# Shaping a nanobody against a Dysgonomonas DUF4377 protein

A tryptophan, with its broad aromatic ring, sits among the strand residues of the binding site on this target, a DUF4377 domain-containing protein from Dysgonomonas. The binder is a nanobody (VHH). All structures and effects here come from comparing computed models, not from measurements.

Target sequence: MHKSILALLGIILFLGSCTNNKNVERLTVASDYGACVGVVPQKCLWIKAEGSDQWEFWYSDIEGFNYEPGYEYVLEVKRESVALPAADQSSIKYVLEKVISKTRKQSEGLPM

Starting nanobody: EVQLQASGGGLVQPGGSLRLSCAASGITIRFKDMSWYRQAPGKQREVVATIASDGETNYQDSVEGRFTISRDMAKNTVYLQMNSLKPEDTAVYFCNAQFGFRGQGEYWGQGTQVTVSS

Here is the predicted structure of the unmutated complex.
Amino acid sequence: MHKSILALLGIILFLGSCTNNKNVERLTVASDYGACVGVVPQKCLWIKAEGSDQWEFWYSDIEGFNYEPGYEYVLEVKRESVALPAADQSSIKYVLEKVISKTRKQSEGLPM
Amino acid sequence: EVQLQASGGGLVQPGGSLRLSCAASGITIRFKDMSWYRQAPGKQREVVATIASDGETNYQDSVEGRFTISRDMAKNTVYLQMNSLKPEDTAVYFCNAQFGFRGQGEYWGQGTQVTVSS
Repeated sequence: MHKSILALLGIILFLGSCTNNKNVERLTVASDYGACVGVVPQKCLWIKAEGSDQWEFWYSDIEGFNYEPGYEYVLEVKRESVALPAADQSSIKYVLEKVISKTRKQSEGLPM
Repeated sequence: EVQLQASGGGLVQPGGSLRLSCAASGITIRFKDMSWYRQAPGKQREVVATIASDGETNYQDSVEGRFTISRDMAKNTVYLQMNSLKPEDTAVYFCNAQFGFRGQGEYWGQGTQVTVSS
């Protein structure tokens, strides 16, 4: 009487892909704020969009992102439509999906 | 430096078509609300069409159904396809970019002249 123990190979199929969510943006966030002007003078994050070699101001909040000066970040953020926005509210908000990296460094090439 | 370079204007007969282009550099149009404005001689500048960062469009009533705003993310360029042009569409057309609500991070392009004359 042979006891054959068949090892059950659990194949975990990851059928989901992050590419299924086309509203996800990868952003590099600089280690320092910049001085920008929105409704009034304020501080803005400096960001680089994926594929850009230029820093640009980011005027929106990123929900769930706890920014610390002194670190350069790479984030994935999701663009979400605001359901029934108020007359004075943007129809788009940005929500942190993932912190890809958080590196203690001084970002290079920041404008003034 | 941020630049919005508008082009594609010209002289056209009533019922004709033109396509305006606005090539952006120094900003990423994917994150912006992009608009076309126009200003006729002696008139105030008025918004003609807007495409929000999520791709939602809005049009002035007088151009709806005739004009189409669109964008090409790879070229960082916004377009205005103008069909069934009328003499009252004669104006200088300007490209505008804003980061979200209330004109935050607002930039203007140079104008391009559109003249519709029989």

Numbering runs sequentially along each chain, not by an antibody scheme. Mutations are always in the binder, and each mutant is compared with the template, the best design so far.

## Mutant 1

What does S53->F do in CDR2?

Result: The mutant is predicted to bind worse. Serine only grazes target R79, I92 and Y94. Phenylalanine packs against R79 and I92, while binder D54 loses its contact with I92. The ring may be too bulky for this spot.

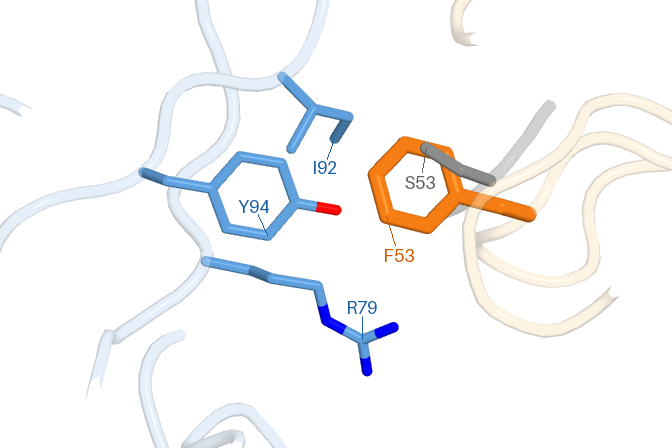
S53->F beside target R79, I92 and Y94, with the old side chain gray, the new one orange and target residues blue. Each close-up shows one of several predicted models, with close polar atoms joined by dashes; the text follows the consensus of the predictions, so the two can differ.

## Mutant 2

How does S53->V fare at the same position?

Result: Predicted binding improves, and this mutant becomes the template. Valine packs against target R79. Binder D54 again loses target I92, so that loss alone cannot explain the phenylalanine result. A compact hydrophobic group probably fits better here.

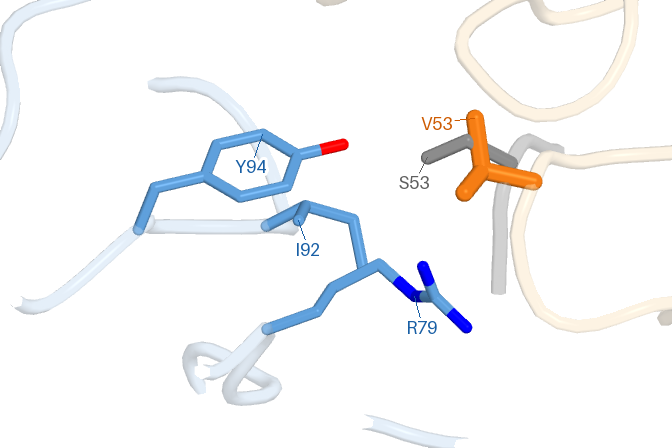
S53->V near target R79, I92 and Y94.

## Mutant 3

What follows from T28->Y in CDR1?

Result: The mutant is predicted to bind far worse. Tyrosine keeps the packing on target A49 and the backbone hydrogen bond to target E56, adding bonds to target S52 and the Q54 backbone. However, threonine's other hydrogen bond to E56 disappears, and binder F101 leaves target S90. The larger residue may shift the binder's seating.

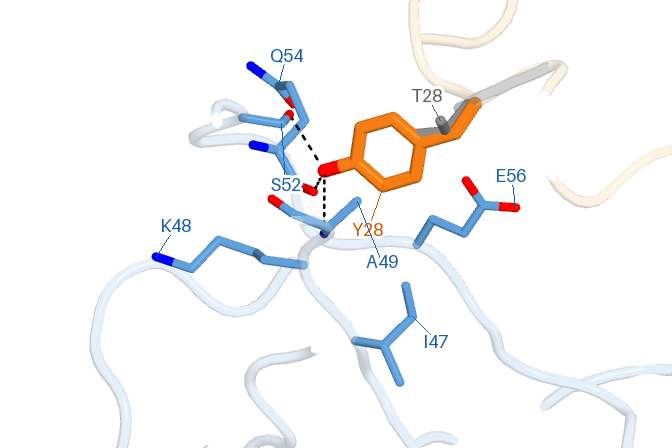
T28->Y with target A49, S52, Q54 and E56.

## Mutant 4

Does G26->R in CDR1 make a difference?

Result: Predicted binding is about the same, so the template stays. Glycine's backbone hydrogen bond to target Q54 gives way to arginine packing on that residue, apparently an even trade.

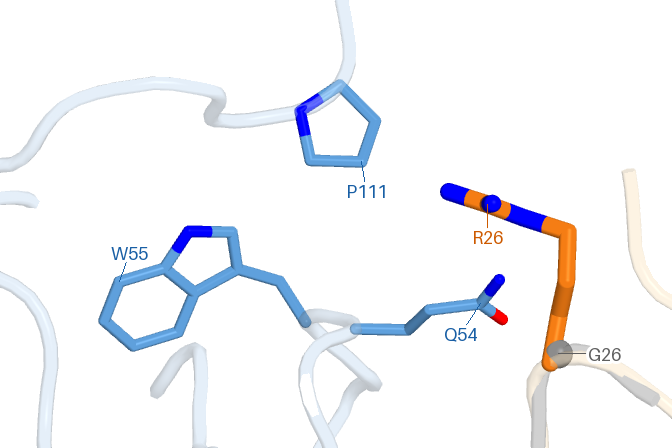
G26->R near target Q54 and W55.

## Mutant 5

What happens when F99->R and G105->S are combined in CDR3?

Result: The pair is predicted to bind far worse, and the model cannot place the binder reliably. In the template, F99 rests against target W58, Y59 and S60, while G105 skims target V37 and Y59. A charge may suit that aromatic surface poorly, but the two effects cannot be separated.

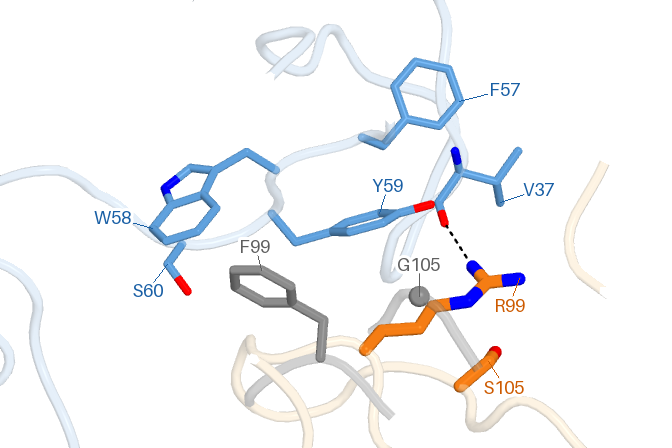
F99->R and G105->S with target V37, W58, Y59 and S60.

## Mutant 6

What about G105->S with Y107->V, also in CDR3?

Result: Predicted binding is far worse. Serine skims target V37 and Y59 as glycine does, while valine gives up tyrosine's light contact with Y59. Binder F99 loses target W58 and S60, V53 loses target R79, and D54 regains target I92. The interface seems to shift broadly, though neither mutation can be singled out.

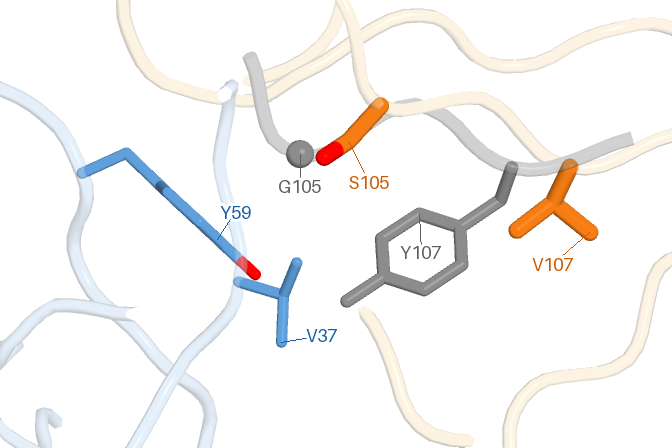
G105->S and Y107->V near target V37 and Y59.

## Mutant 7

What is the effect of F101->G in CDR3?

Result: This mutant is predicted to bind better and becomes the template. Phenylalanine's packing on target D88 and S90 is gone, and glycine makes no lasting contact, but binder Q104 settles against target G38. The ring may be a poor match for those polar residues, or glycine may let the loop relax.

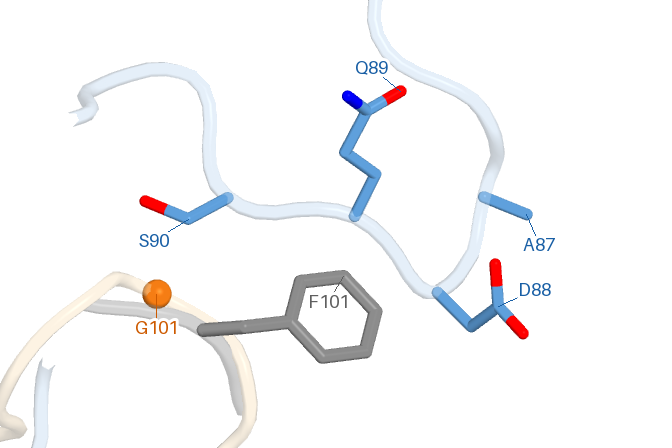
F101->G beside target D88 and S90.

## Mutant 8

How does the neighboring CDR3 position respond to R102->P?

Result: The model predicts worse binding. Arginine hydrogen bonds to the backbone of target D88, whereas proline only brushes target V39. Binder Q104 also loses target G38, suggesting that proline's rigid backbone bends the loop unfavorably.

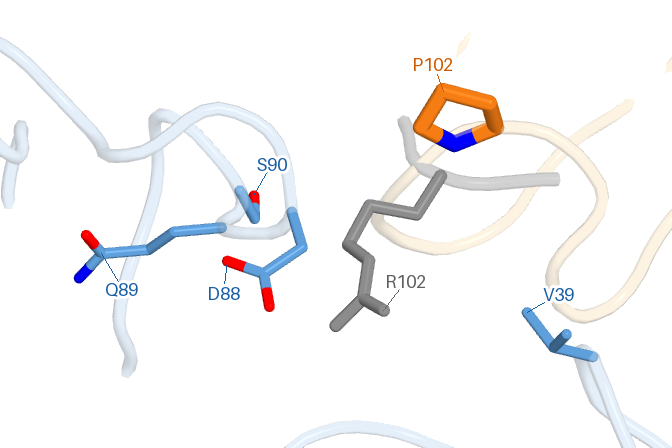
R102->P with target V39 and D88.

## Mutant 9

What does A52->K do in CDR2?

Result: Predicted binding is essentially unchanged, and the template is kept. Neither alanine nor lysine holds a contact with the target, which probably explains why the added length and charge matter little.

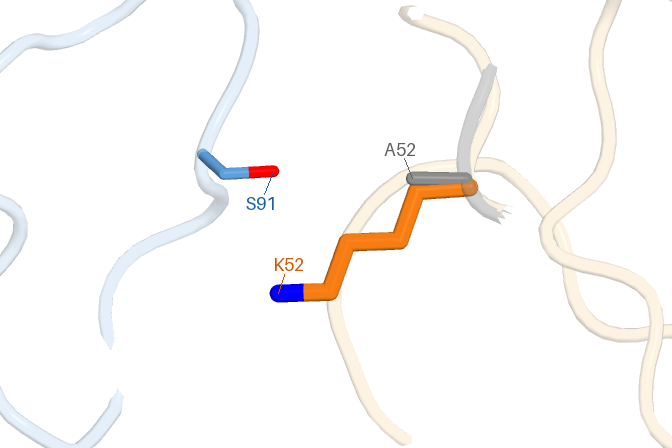
A52->K near target S91.

## Mutant 10

How does F31->W fare in CDR1?

Result: Tryptophan is predicted to bind worse. Like phenylalanine, it packs on target E25, L27, I47, A49 and W58, and it adds packing on target E56 and a hydrogen bond to E25. These contacts do not explain the decline, though the larger ring may crowd a mostly hydrophobic patch.

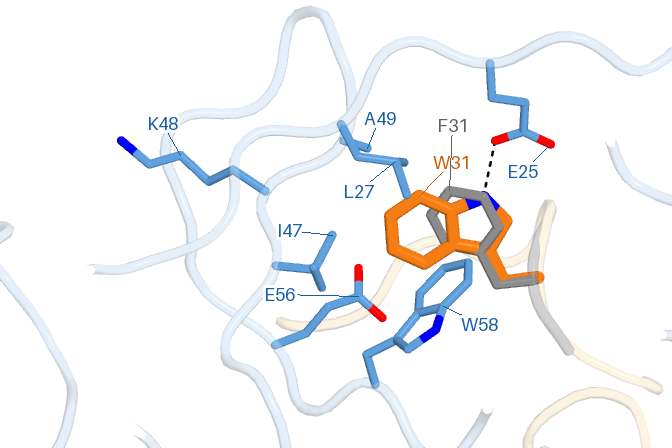
F31->W among target E25, L27, I47, A49, E56 and W58.

## Mutant 11

What comes of Q104->P in CDR3?

Result: The mutant is expected to bind far worse. Both residues pack against target G38 and Y59, so the contacts offer no explanation. Proline lacks a backbone NH and restricts the chain, which may strain the loop.

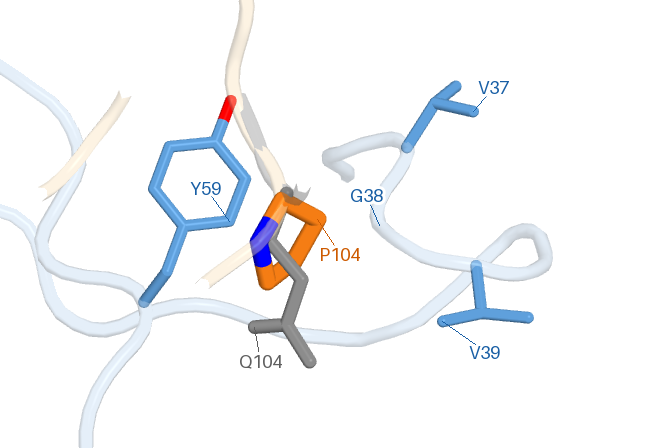
Q104->P beside target G38 and Y59.

## Mutant 12

What does F99->V do in CDR3?

Result: Far worse binding is predicted. Phenylalanine spans target W58, Y59 and S60, while valine reaches only Y59. Binder G26 also loses its backbone hydrogen bond to target Q54. Hydrophobicity alone seems insufficient here without the reach of a ring.

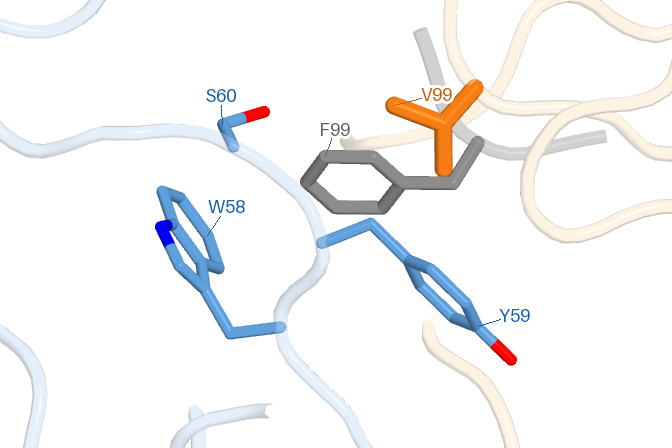
F99->V with target W58, Y59 and S60.

## Mutant 13

How does R102->K in CDR3 compare?

Result: Predicted binding stays about level, and the template stands. Lysine loses the hydrogen bond to the target D88 backbone and only grazes target Y59 and S90, while binder G101 gains a backbone bond to S90. The D88 bond thus looks replaceable, which supports a backbone explanation for the proline result at this position.

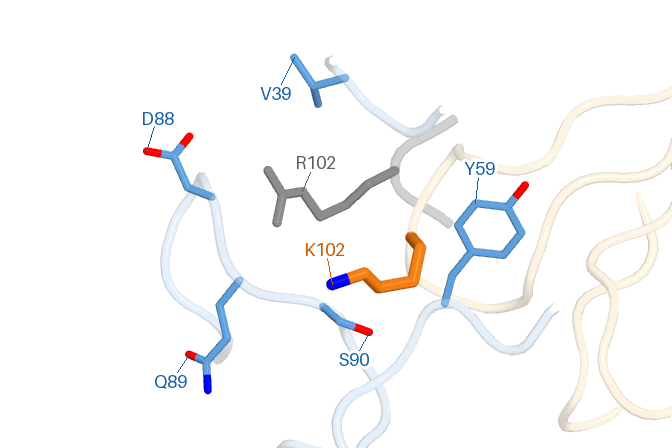
R102->K near target Y59, D88 and S90.

## Mutant 14

What is the effect of I27->T in CDR1?

Result: The mutant is predicted to bind worse. Isoleucine has only a faint contact with target E56, and threonine forms a hydrogen bond to it, so the contacts do not account for the loss. Isoleucine may help support the loop's own shape.

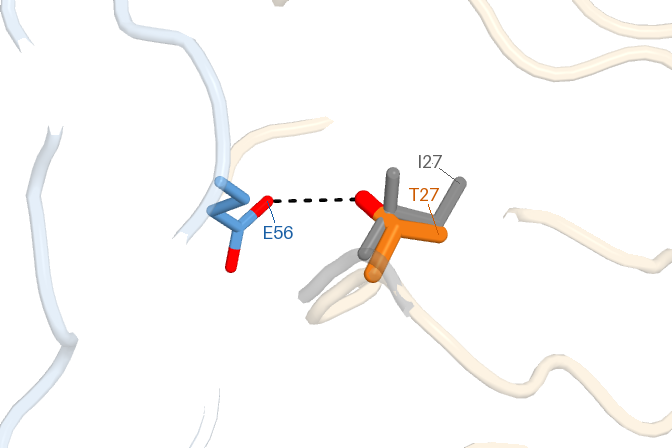
I27->T beside target E56.

## Mutant 15

What happens with F31->Y in CDR1 plus G105->P in CDR3?

Result: Together they are predicted to bind far worse. Tyrosine keeps phenylalanine's packing except on target I47, and proline presses on target Y59, which glycine only skims. Binder G26 loses its bond to target Q54, and binder V53 loses packing on target I92. The added hydroxyl, the stiffened loop or both could be responsible.

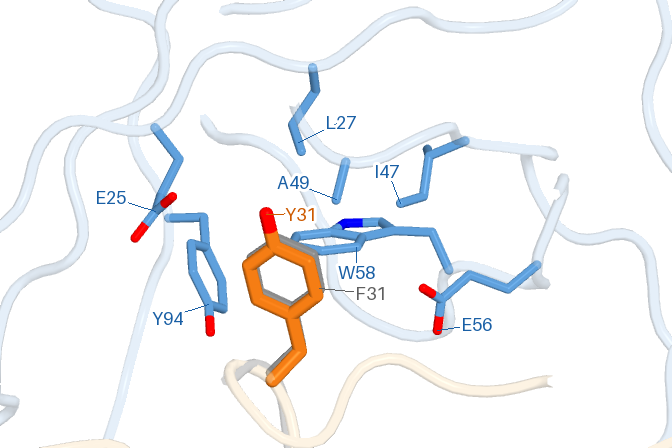
F31->Y among target E25, L27, I47, A49 and W58.

## Mutant 16

How does K32->Y in CDR1 fare with E56->G in the binder's CDR2?

Result: The pair is predicted to bind better and becomes the template. Lysine's salt bridge to target E56 gives way to light tyrosine contacts with target E56, F57 and Y59. Binder position 56 has no stable contact before or after. Binder Y107 gains a hydrogen bond to target Y59, while binder Q104 loses its packing there and G26 loses its bond to target Q54. The new bond may help, but neither mutation can take the credit alone.

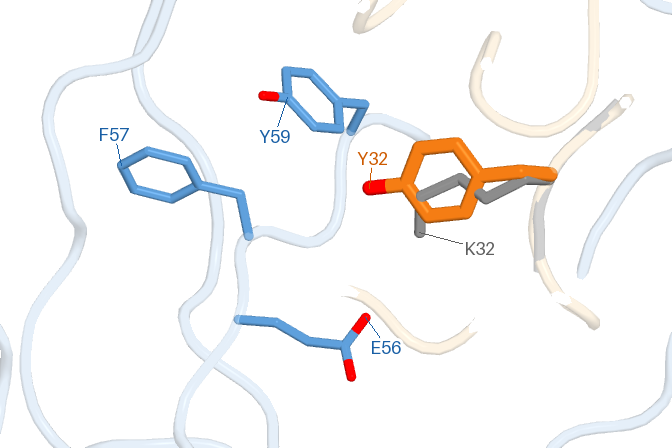
K32->Y near target E56, F57 and Y59.

## Mutant 17

What does G105->L do in CDR3?

Result: Predicted binding is worse. Glycine lightly touches target V37 and Y59, whereas leucine packs on target G38 and Y59. The loop may need glycine's small size or flexibility. The serine and proline mutants fit that idea, although each carries a second mutation.

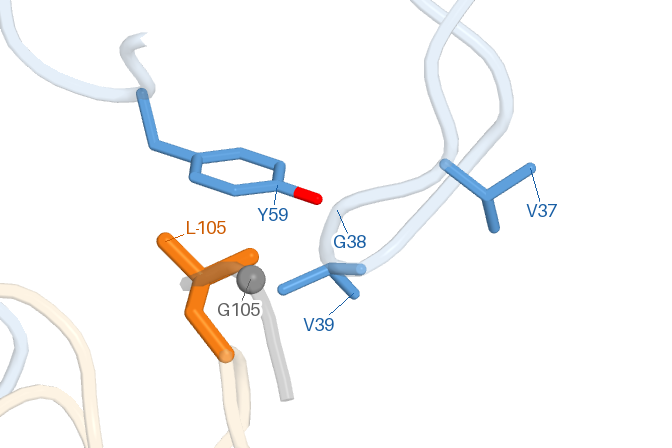
G105->L with target V37, G38 and Y59.

## What this target wants from a binder

The best design carries S53->V, F101->G, K32->Y and E56->G. It is predicted to bind far better than the starting nanobody, and its interface is modelled with confidence.

Final nanobody: EVQLQASGGGLVQPGGSLRLSCAASGITIRFYDMSWYRQAPGKQREVVATIAVDGGTNYQDSVEGRFTISRDMAKNTVYLQMNSLKPEDTAVYFCNAQFGGRGQGEYWGQGTQVTVSS

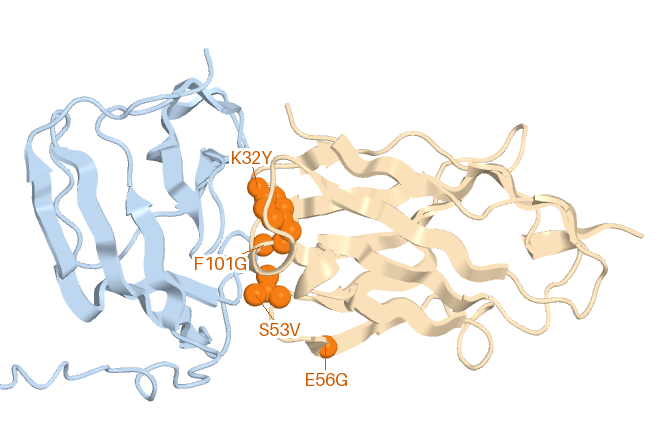
The final complex, with the target pale blue, the binder pale orange and side chains that differ from the start as orange spheres.

The predictions favor two phenylalanines around target W58. Binder F31 also packs on target E25 and A49, and binder F99 extends across target Y59 and S60. A compact hydrophobic valine at binder position 53 suits target R79 and I92.

Polar contacts complete the modelled interface. Binder T28 hydrogen bonds to target E56, and binder R30 forms a salt bridge with target E25. The binder's G100 backbone bonds to target S90, and binder Y107 packs on and bonds to target Y59. Only T28 among these is tested alone.

Elsewhere in the binder, the predictions favor isoleucine at 27, glycine at 101 and 105, and Y32 paired with G56. They tolerate arginine at 26 and lysine at 52 or 102. They disfavor bulky rings at 28 and 53, tryptophan at 31, valine at 99, and proline at 102 or 104. Added contacts often accompany worse predicted binding here, so fit and loop shape appear to matter more.